# Shaping a nanobody against a DUF1652 protein

An asparagine on a helix sits at the heart of this binding site, with hydrophobic side chains to one side and charged ones nearby. It belongs to the target, a DUF1652 domain-containing protein from Pseudomonas fluorescens, and the binder is a 120-residue nanobody. All structures and binding effects here are computational predictions, not laboratory measurements.

Target sequence: MFLSALELRNIVESSFLPKRCQCTLSPDLLMTVKVYSDGETDQVDLLKTGIDAKSLNGCREINDLIATLRSDMQDRASIQTLHPDRQAL

Starting nanobody: QVQLQESGGGLVQAGGSLRLSCAASGSISGILGMGWYRQAPGKQRELVAAIFIMAFAPYANSVKGRFTISRDNAANTVYLQMNSLKPEDTAVYYCNVHEILASGRTEEYWGQGTQVTVSS

Co-folded model of the target and the binder:
């Protein structure tokens, strides 16, 4: 087996330092990643649910996940800065 | 494009040590992770050690306590310090690098491989 659940969670959580990140796995191996904003706030920069951890069976898949999560976090922050709660301009 | 240059392989007696290096060069946007794989004749390629963006480094169980992976981010270089080598460590060792592009997409690169031979 490539990685334990604990190792996978450690990799994902550490990938966002210094931001606080909480990574959890359900019994069905569905991963949730929550990344908090900088500073003394509970504001969330990213919440991603439903990640199939069973598909993360190699370094490539894990690095692809991290790249996707970081891109999604930047896109969400840009959208909320310009158009909070609005889909269209 | 990223080019990988591996070095440090060779022939060593059991109980000896080797240090592998892999330098990434070219037009590099950023590196998410680096790792070492090995392939012995007639076997599938297996992960030896990886090191991710914040220095967390998983190892194969067969090398824990004997091998140490490290990276020098300023030099875009990954190292594998191999101590207490055994004949079972004989294989071609491959460097692996995952680049993150400005677009947010990833690219994967492999070295050409370096032979490590451990004689009894």
């Amino acid at each position: 087996m490539f990685l334990s659940a604990l190792e996978l969670r450690n990799i994902v959580e550490s990938s966002f330092l210094p931001k606080r990140c909480q990574c959890t796995l359900s019994p069905d191996l569905l991963m949730t990643v929550k990344v908090y904003s900088d500073g003394e706030t509970d504001q969330v920069d990213l919440l991603k649910t439903g990640i199939d951890a069973k598909s993360l069976n190699g370094c490539r898949e894990i690095n692809d996940l991290i790249a996707t999560l970081r891109s999604d976090m930047q896109d969400r922050a840009s959208i909320q800065t310009l158009h909070p709660d609005r889909q269209a301009l | 494009q990223v080019q990988l240059q591996e070095s440090g392989g060779g022939l060593v007696q059991a109980g000896g040590s080797l240090r592998l290096s892999c330098a990434a060069s070219g037009s590099i946007s950023g590196i998410l992770g680096m790792g070492w794989y090995r392939q012995a004749p007639g076997k599938q390629r297996e992960l030896v050690a990886a090191i991710f963006i914040m220095a967390f480094a998983p190892y194969a169980n067969s090398v824990k306590g004997r091998f140490t992976i490290s990276r020098d981010n300023a030099a875009n270089t990954v190292y594998l310090q191999m101590n207490s080598l055994k004949p079972e460590d004989t294989a071609v060792y491959y460097c692996n690098v995952h680049e993150i592009l400005a677009s947010g997409r990833t690219e994967e690169y492999w070295g050409q491989g370096t032979q490590v031979t451990v004689s009894s």

Residues are numbered sequentially along each chain, not by an antibody scheme. At the start, all three of the nanobody's CDR loops meet that asparagine, target N63. Each trial changes the nanobody and is compared with the working design, the best one so far.

## Trial 1: L32F+F52L

Binder L32, in CDR1, rests against target N63 and A67, while F52, in CDR2, lies against target I11, C59, I62 and N63. The predicted grip of the L32F+F52L variant loosens sharply. No reliable bound structure emerges, and this trial alone cannot separate the two changes.

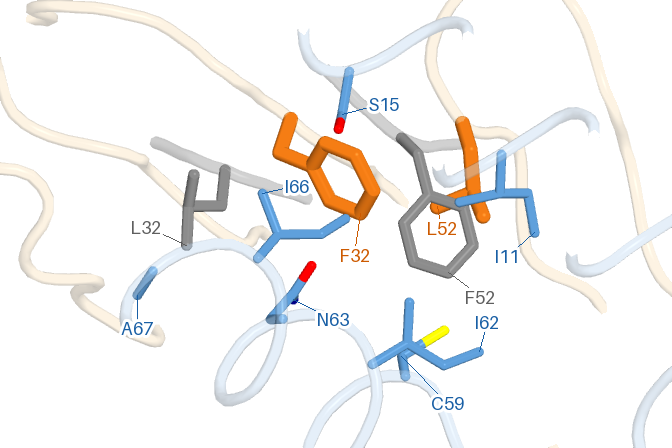
L32F and F52L near target I11, C59, N63 and A67, with old side chains gray, new ones orange and target residues blue. The close-ups each come from a single predicted structure, whose polar contacts are dashed; a bond that most other predictions lack is treated as absent in the text.

## Trial 2: F52V

Here only F52 changes, giving up the ring that covers target I11, C59, I62 and N63. The computed verdict on F52V is much weaker binding. Its placement is uncertain, but valine is plausibly too short to span this largely hydrophobic patch.

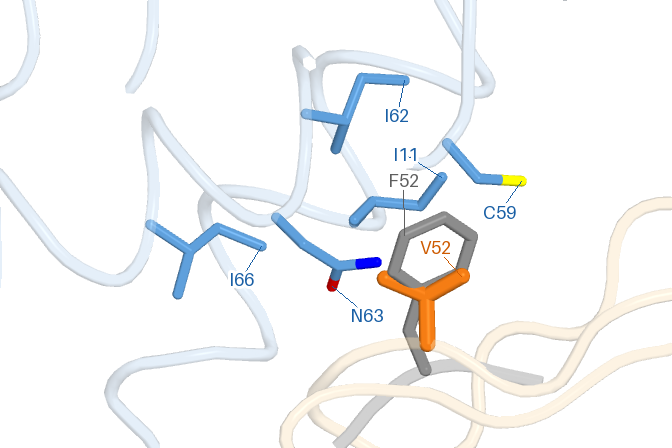
F52V, laid onto the earlier design's pose, with target I11, C59, I62 and N63.

## Trial 3: F52L

Leucine, longer than valine, now replaces F52 over the same patch. When evaluated, F52L greatly hurts predicted binding, again without a dependable pose. This change could account for trial 1 by itself, and it suggests that hydrophobicity is insufficient without the ring's size or shape.

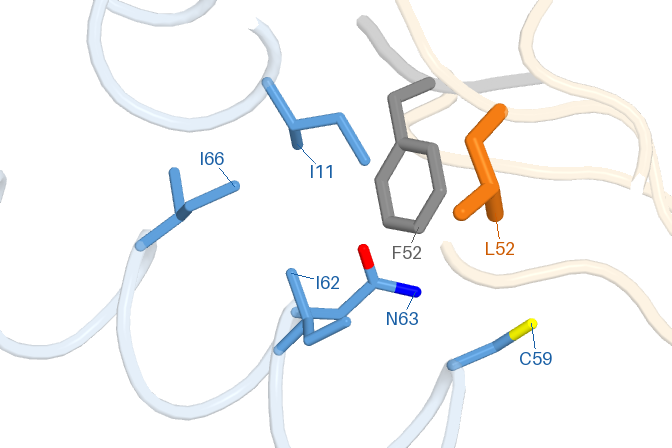
F52L with target I11, C59, I62 and N63.

## Trial 4: F56N+G104E

Binder F56, in CDR2, lies along target E7, N10 and I11, and G104, in CDR3, grazes target A67. Together, F56N+G104E greatly decrease predicted affinity. The model cannot place the variant with confidence. Losing an aromatic surface or crowding a glycine position could each be responsible.

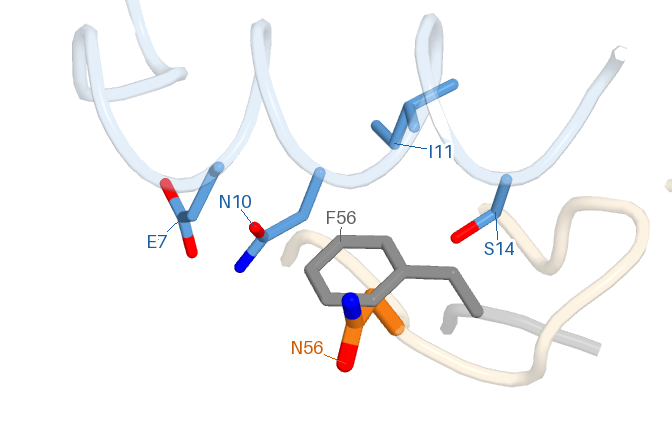
F56N with target E7, N10, I11 and S14.

## Trial 5: P58L+E108P

Binder P58, in CDR2, touches target L3, and E108, in CDR3, forms a salt bridge with target R60. P58L+E108P is predicted to be highly detrimental, and no trustworthy pose results. Proline at 108 cannot pair with arginine and may distort the backbone, though neither change is tested alone.

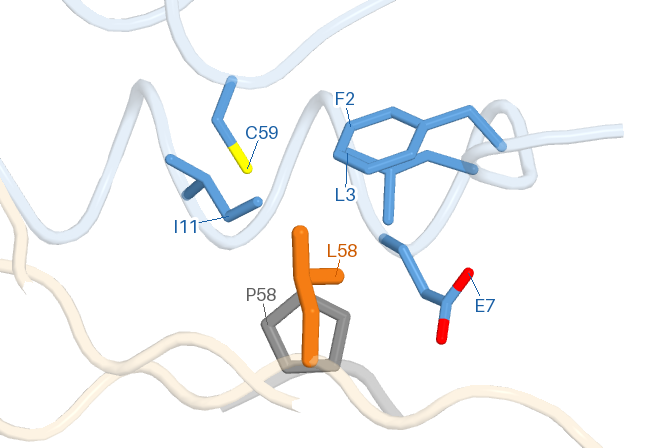
P58L, laid onto the earlier design's pose, with target F2, L3, E7, I11 and C59.

## Trial 6: I100E

Binder I100, in CDR3, leans on target A67. According to the model, I100E probably improves binding. The glutamate makes a salt bridge with target R70, and the backbone of binder G33 gains a hydrogen bond to target N63. A complementary charge seems more useful here than a hydrophobic touch on alanine. I100E enters the working design.

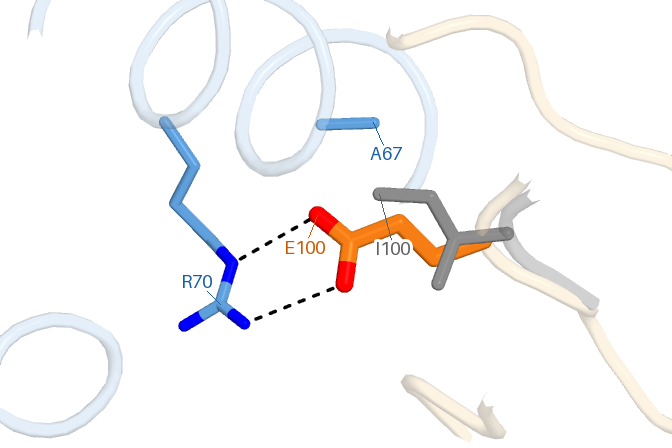
I100E with target A67 and R70.

## Trial 7: G33D+G104N

Binder G33, in CDR1, holds target N63 through its backbone, while G104 brushes target A67, T68 and S71. The modelled grip of G33D+G104N is far looser. D33 still hydrogen-bonds to N63 and N104 meets S71, but binder L32 leaves target A67 and framework L47 leaves target C59. The added polar side chains may disturb the surrounding fit, so the pair is dropped.

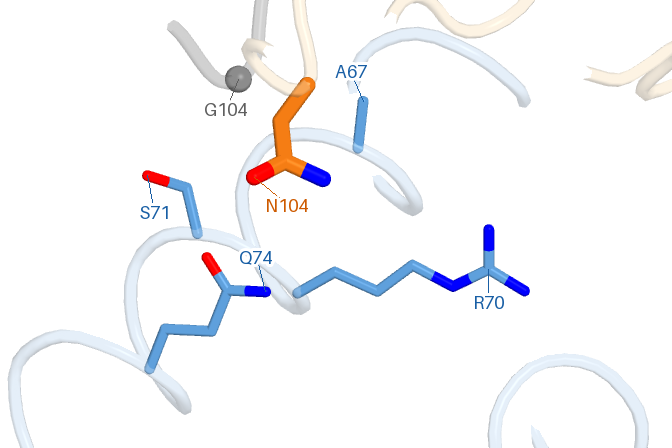
G104N with target A67, R70, S71 and Q74.

## Trial 8: F52L

F52L returns, now alongside E100, with F52 still covering target I11, C59, I62 and N63. The predicted verdict is greatly worsened binding. This time a pose is available, and leucine retains only C59. Binder P58 picks up target F2, but binder L32, G33 and M54 lose their respective contacts with target A67, N63 and L17. The ring apparently helps seat both CDR1 and CDR2.

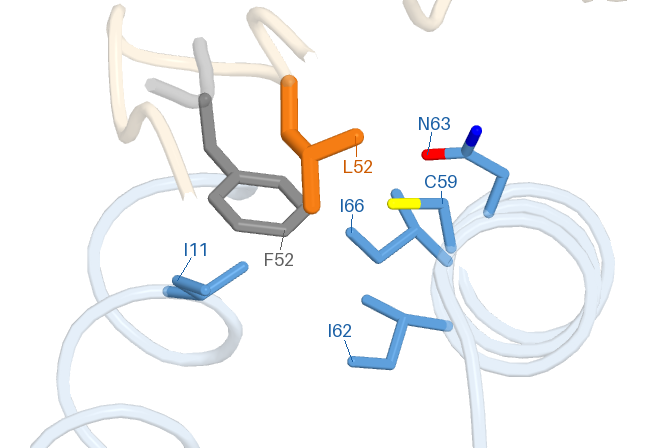
F52L in the E100 design, with target I11, C59, I62 and N63.

## Trial 9: H98V

Binder H98, in CDR3, sits against target R60 and N63. On evaluation, H98V hurts predicted binding. Valine touches the same residues, and binder T106 gains hydrogen bonds to R60, although G33 loses its bond to N63. The contacts do not clearly explain the decline; histidine may simply suit these polar neighbours better, and it stays.

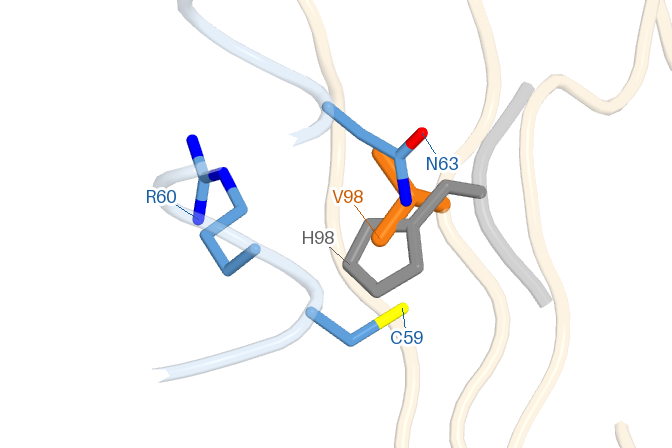
H98V with target C59, R60 and N63.

## Trial 10: G33M+P58L

Binder G33 offers target N63 a backbone hydrogen bond, and P58 contacts target L3. G33M+P58L increases the binder's computed affinity. M33 settles against target C59 and N63, while L58 extends from L3 to E7 and I11. The extra buried surface probably outweighs the loss of that hydrogen bond and of binder L32's contact with A67 and F52's with I62.

Both changes are carried forward, with no way to divide the credit. Since leucine is accommodated at 58 here, E108P becomes the likelier cause in trial 5.

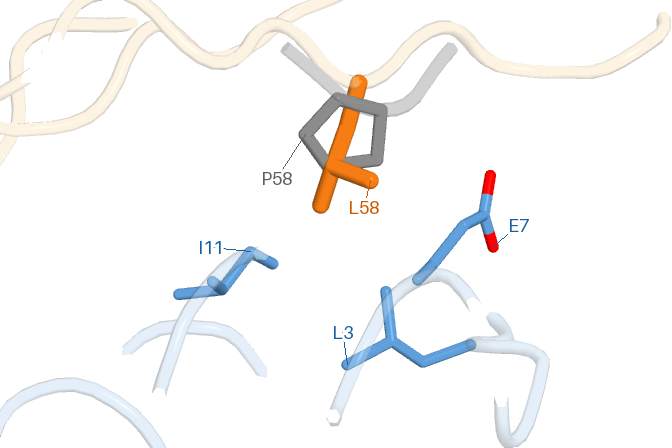
P58L with target L3, E7 and I11.

## Trial 11: L32V+L58I

Binder L32 now rests on target N63, and L58 spans target L3, E7 and I11. L32V+L58I is predicted to be roughly neutral. V32 only skims target N63 and R70, and I58 shifts to F2 and L3. With other contacts both gained and lost, these similar hydrophobic residues seem to offer an even exchange. The working design keeps both leucines.

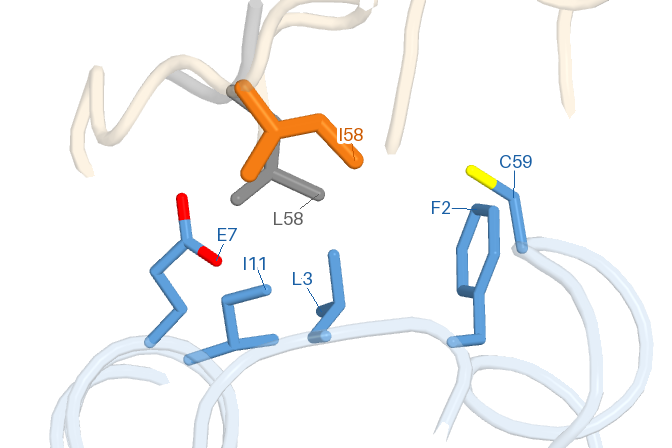
L58I with target F2, L3, E7, I11 and C59.

## Trial 12: I53V+E108T

Binder I53, in CDR2, contacts target S15, and E108 pairs with target R60. The calculation indicates that I53V+E108T severely impairs binding, leaving no credible pose. As in trial 5, the acid at 108 is gone, which points toward the salt bridge, although shortening I53 may contribute.

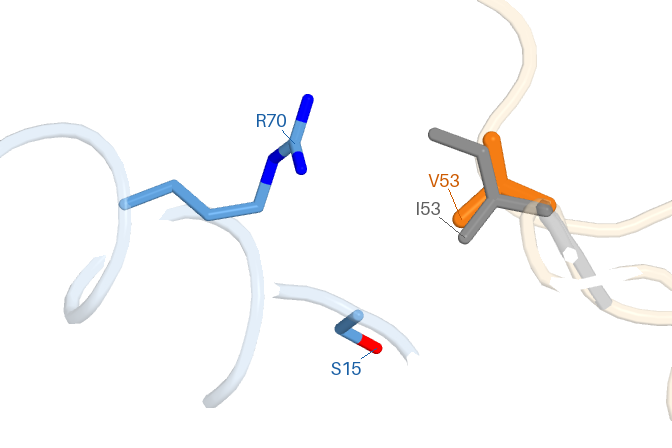
I53V, laid onto the earlier design's pose, with target S15 and R70.

## Trial 13: L32S+F56Y

Binder L32 touches target N63, and F56 covers target E7, N10 and I11. The predicted grip of L32S+F56Y loosens. S32 hardly reaches N63, while Y56 keeps N10 and I11 and hydrogen-bonds to N10 but leaves E7. Lost packing at either position may be the cost, and the new bond does not make up for it. Neither change is kept.

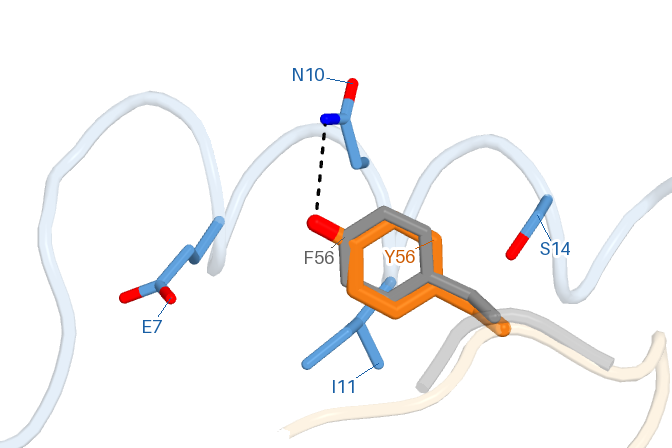
F56Y with target E7, N10, I11 and S14.

## Trial 14: M54G+T106S

Binder M54, in CDR2, lies against target S14 and L17, and T106, in CDR3, hydrogen-bonds to target D64. The computed verdict on M54G+T106S is improved binding. G54 makes only faint contact, whereas S106 keeps the D64 bond and nestles against N63. Binder L32 also regains target A67. Smaller residues may let the loops settle more comfortably, and the pair joins the working design.

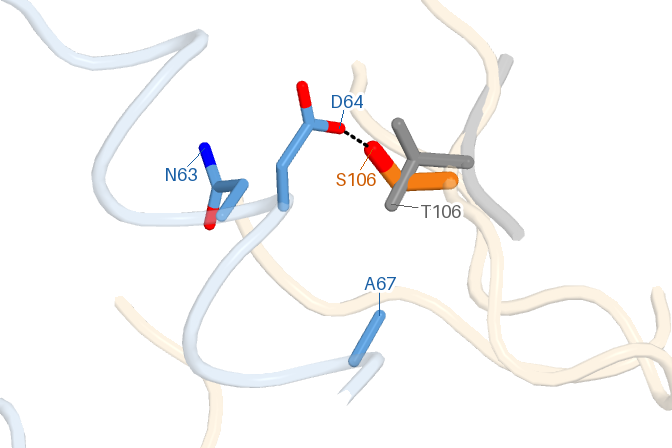
T106S with target N63, D64 and A67.

## Trial 15: E100V+E108D

Binder E100 and E108 form salt bridges with target R70 and R60, respectively. When evaluated, E100V+E108D greatly hurts predicted binding. D108 still pairs with R60, but V100 falls back on target A67, and binder H98 loses a hydrogen bond to N63. Giving up the R70 bridge is the likely cost, mirroring trial 6.

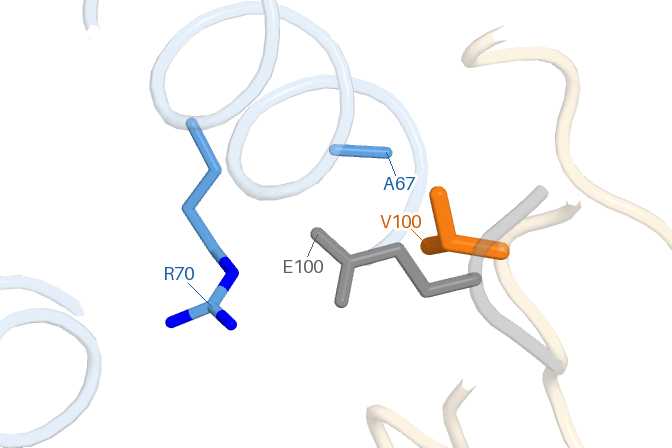
E100V with target A67 and R70.

## Trial 16: I28T+E108D

Binder I28, in CDR1, has no lasting contact with the target, while E108 pairs with target R60. I28T+E108D leaves predicted affinity about the same and is not adopted. T28 stays clear of the interface and D108 preserves the bridge. H98 again loses its bond to N63, this time without a net penalty, which further implicates E100V in trial 15.

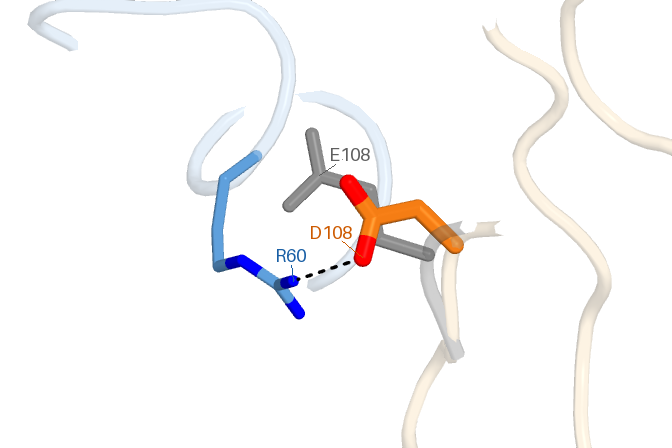
E108D with target R60.

## The resulting design

The best design comes from trial 14 and carries G33M+M54G+P58L+I100E+T106S. It is predicted to bind far better than the starting nanobody, with a confidently modelled interface.

Final nanobody: QVQLQESGGGLVQAGGSLRLSCAASGSISGILMMGWYRQAPGKQRELVAAIFIGAFALYANSVKGRFTISRDNAANTVYLQMNSLKPEDTAVYYCNVHEELASGRSEEYWGQGTQVTVSS

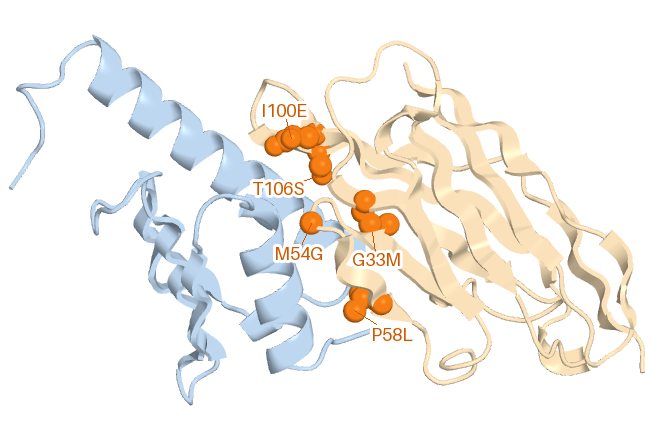
The whole final complex, with the target pale blue, the binder pale orange and side chains that differ from the start as orange spheres.

## What this target wants

The predictions favor a hydrophobic face over target L3, I11 and C59. Binder F52 is its best-supported anchor, joined by F56 and aliphatic side chains at 33 and 58. Around target N63, they favor histidine at 98, leucine or valine at 32, and a small hydroxyl-bearing residue at 106 to reach D64. Position 54 needs no large side chain.

They also favor an acid opposite each of the site's arginines: glutamate at binder 100 for target R70, and glutamate or aspartate at 108 for target R60. Avoid shrinking F52 or removing either charge. Polar replacements at 32, 33, 56 and 104 deserve caution too, though they appear only in paired changes.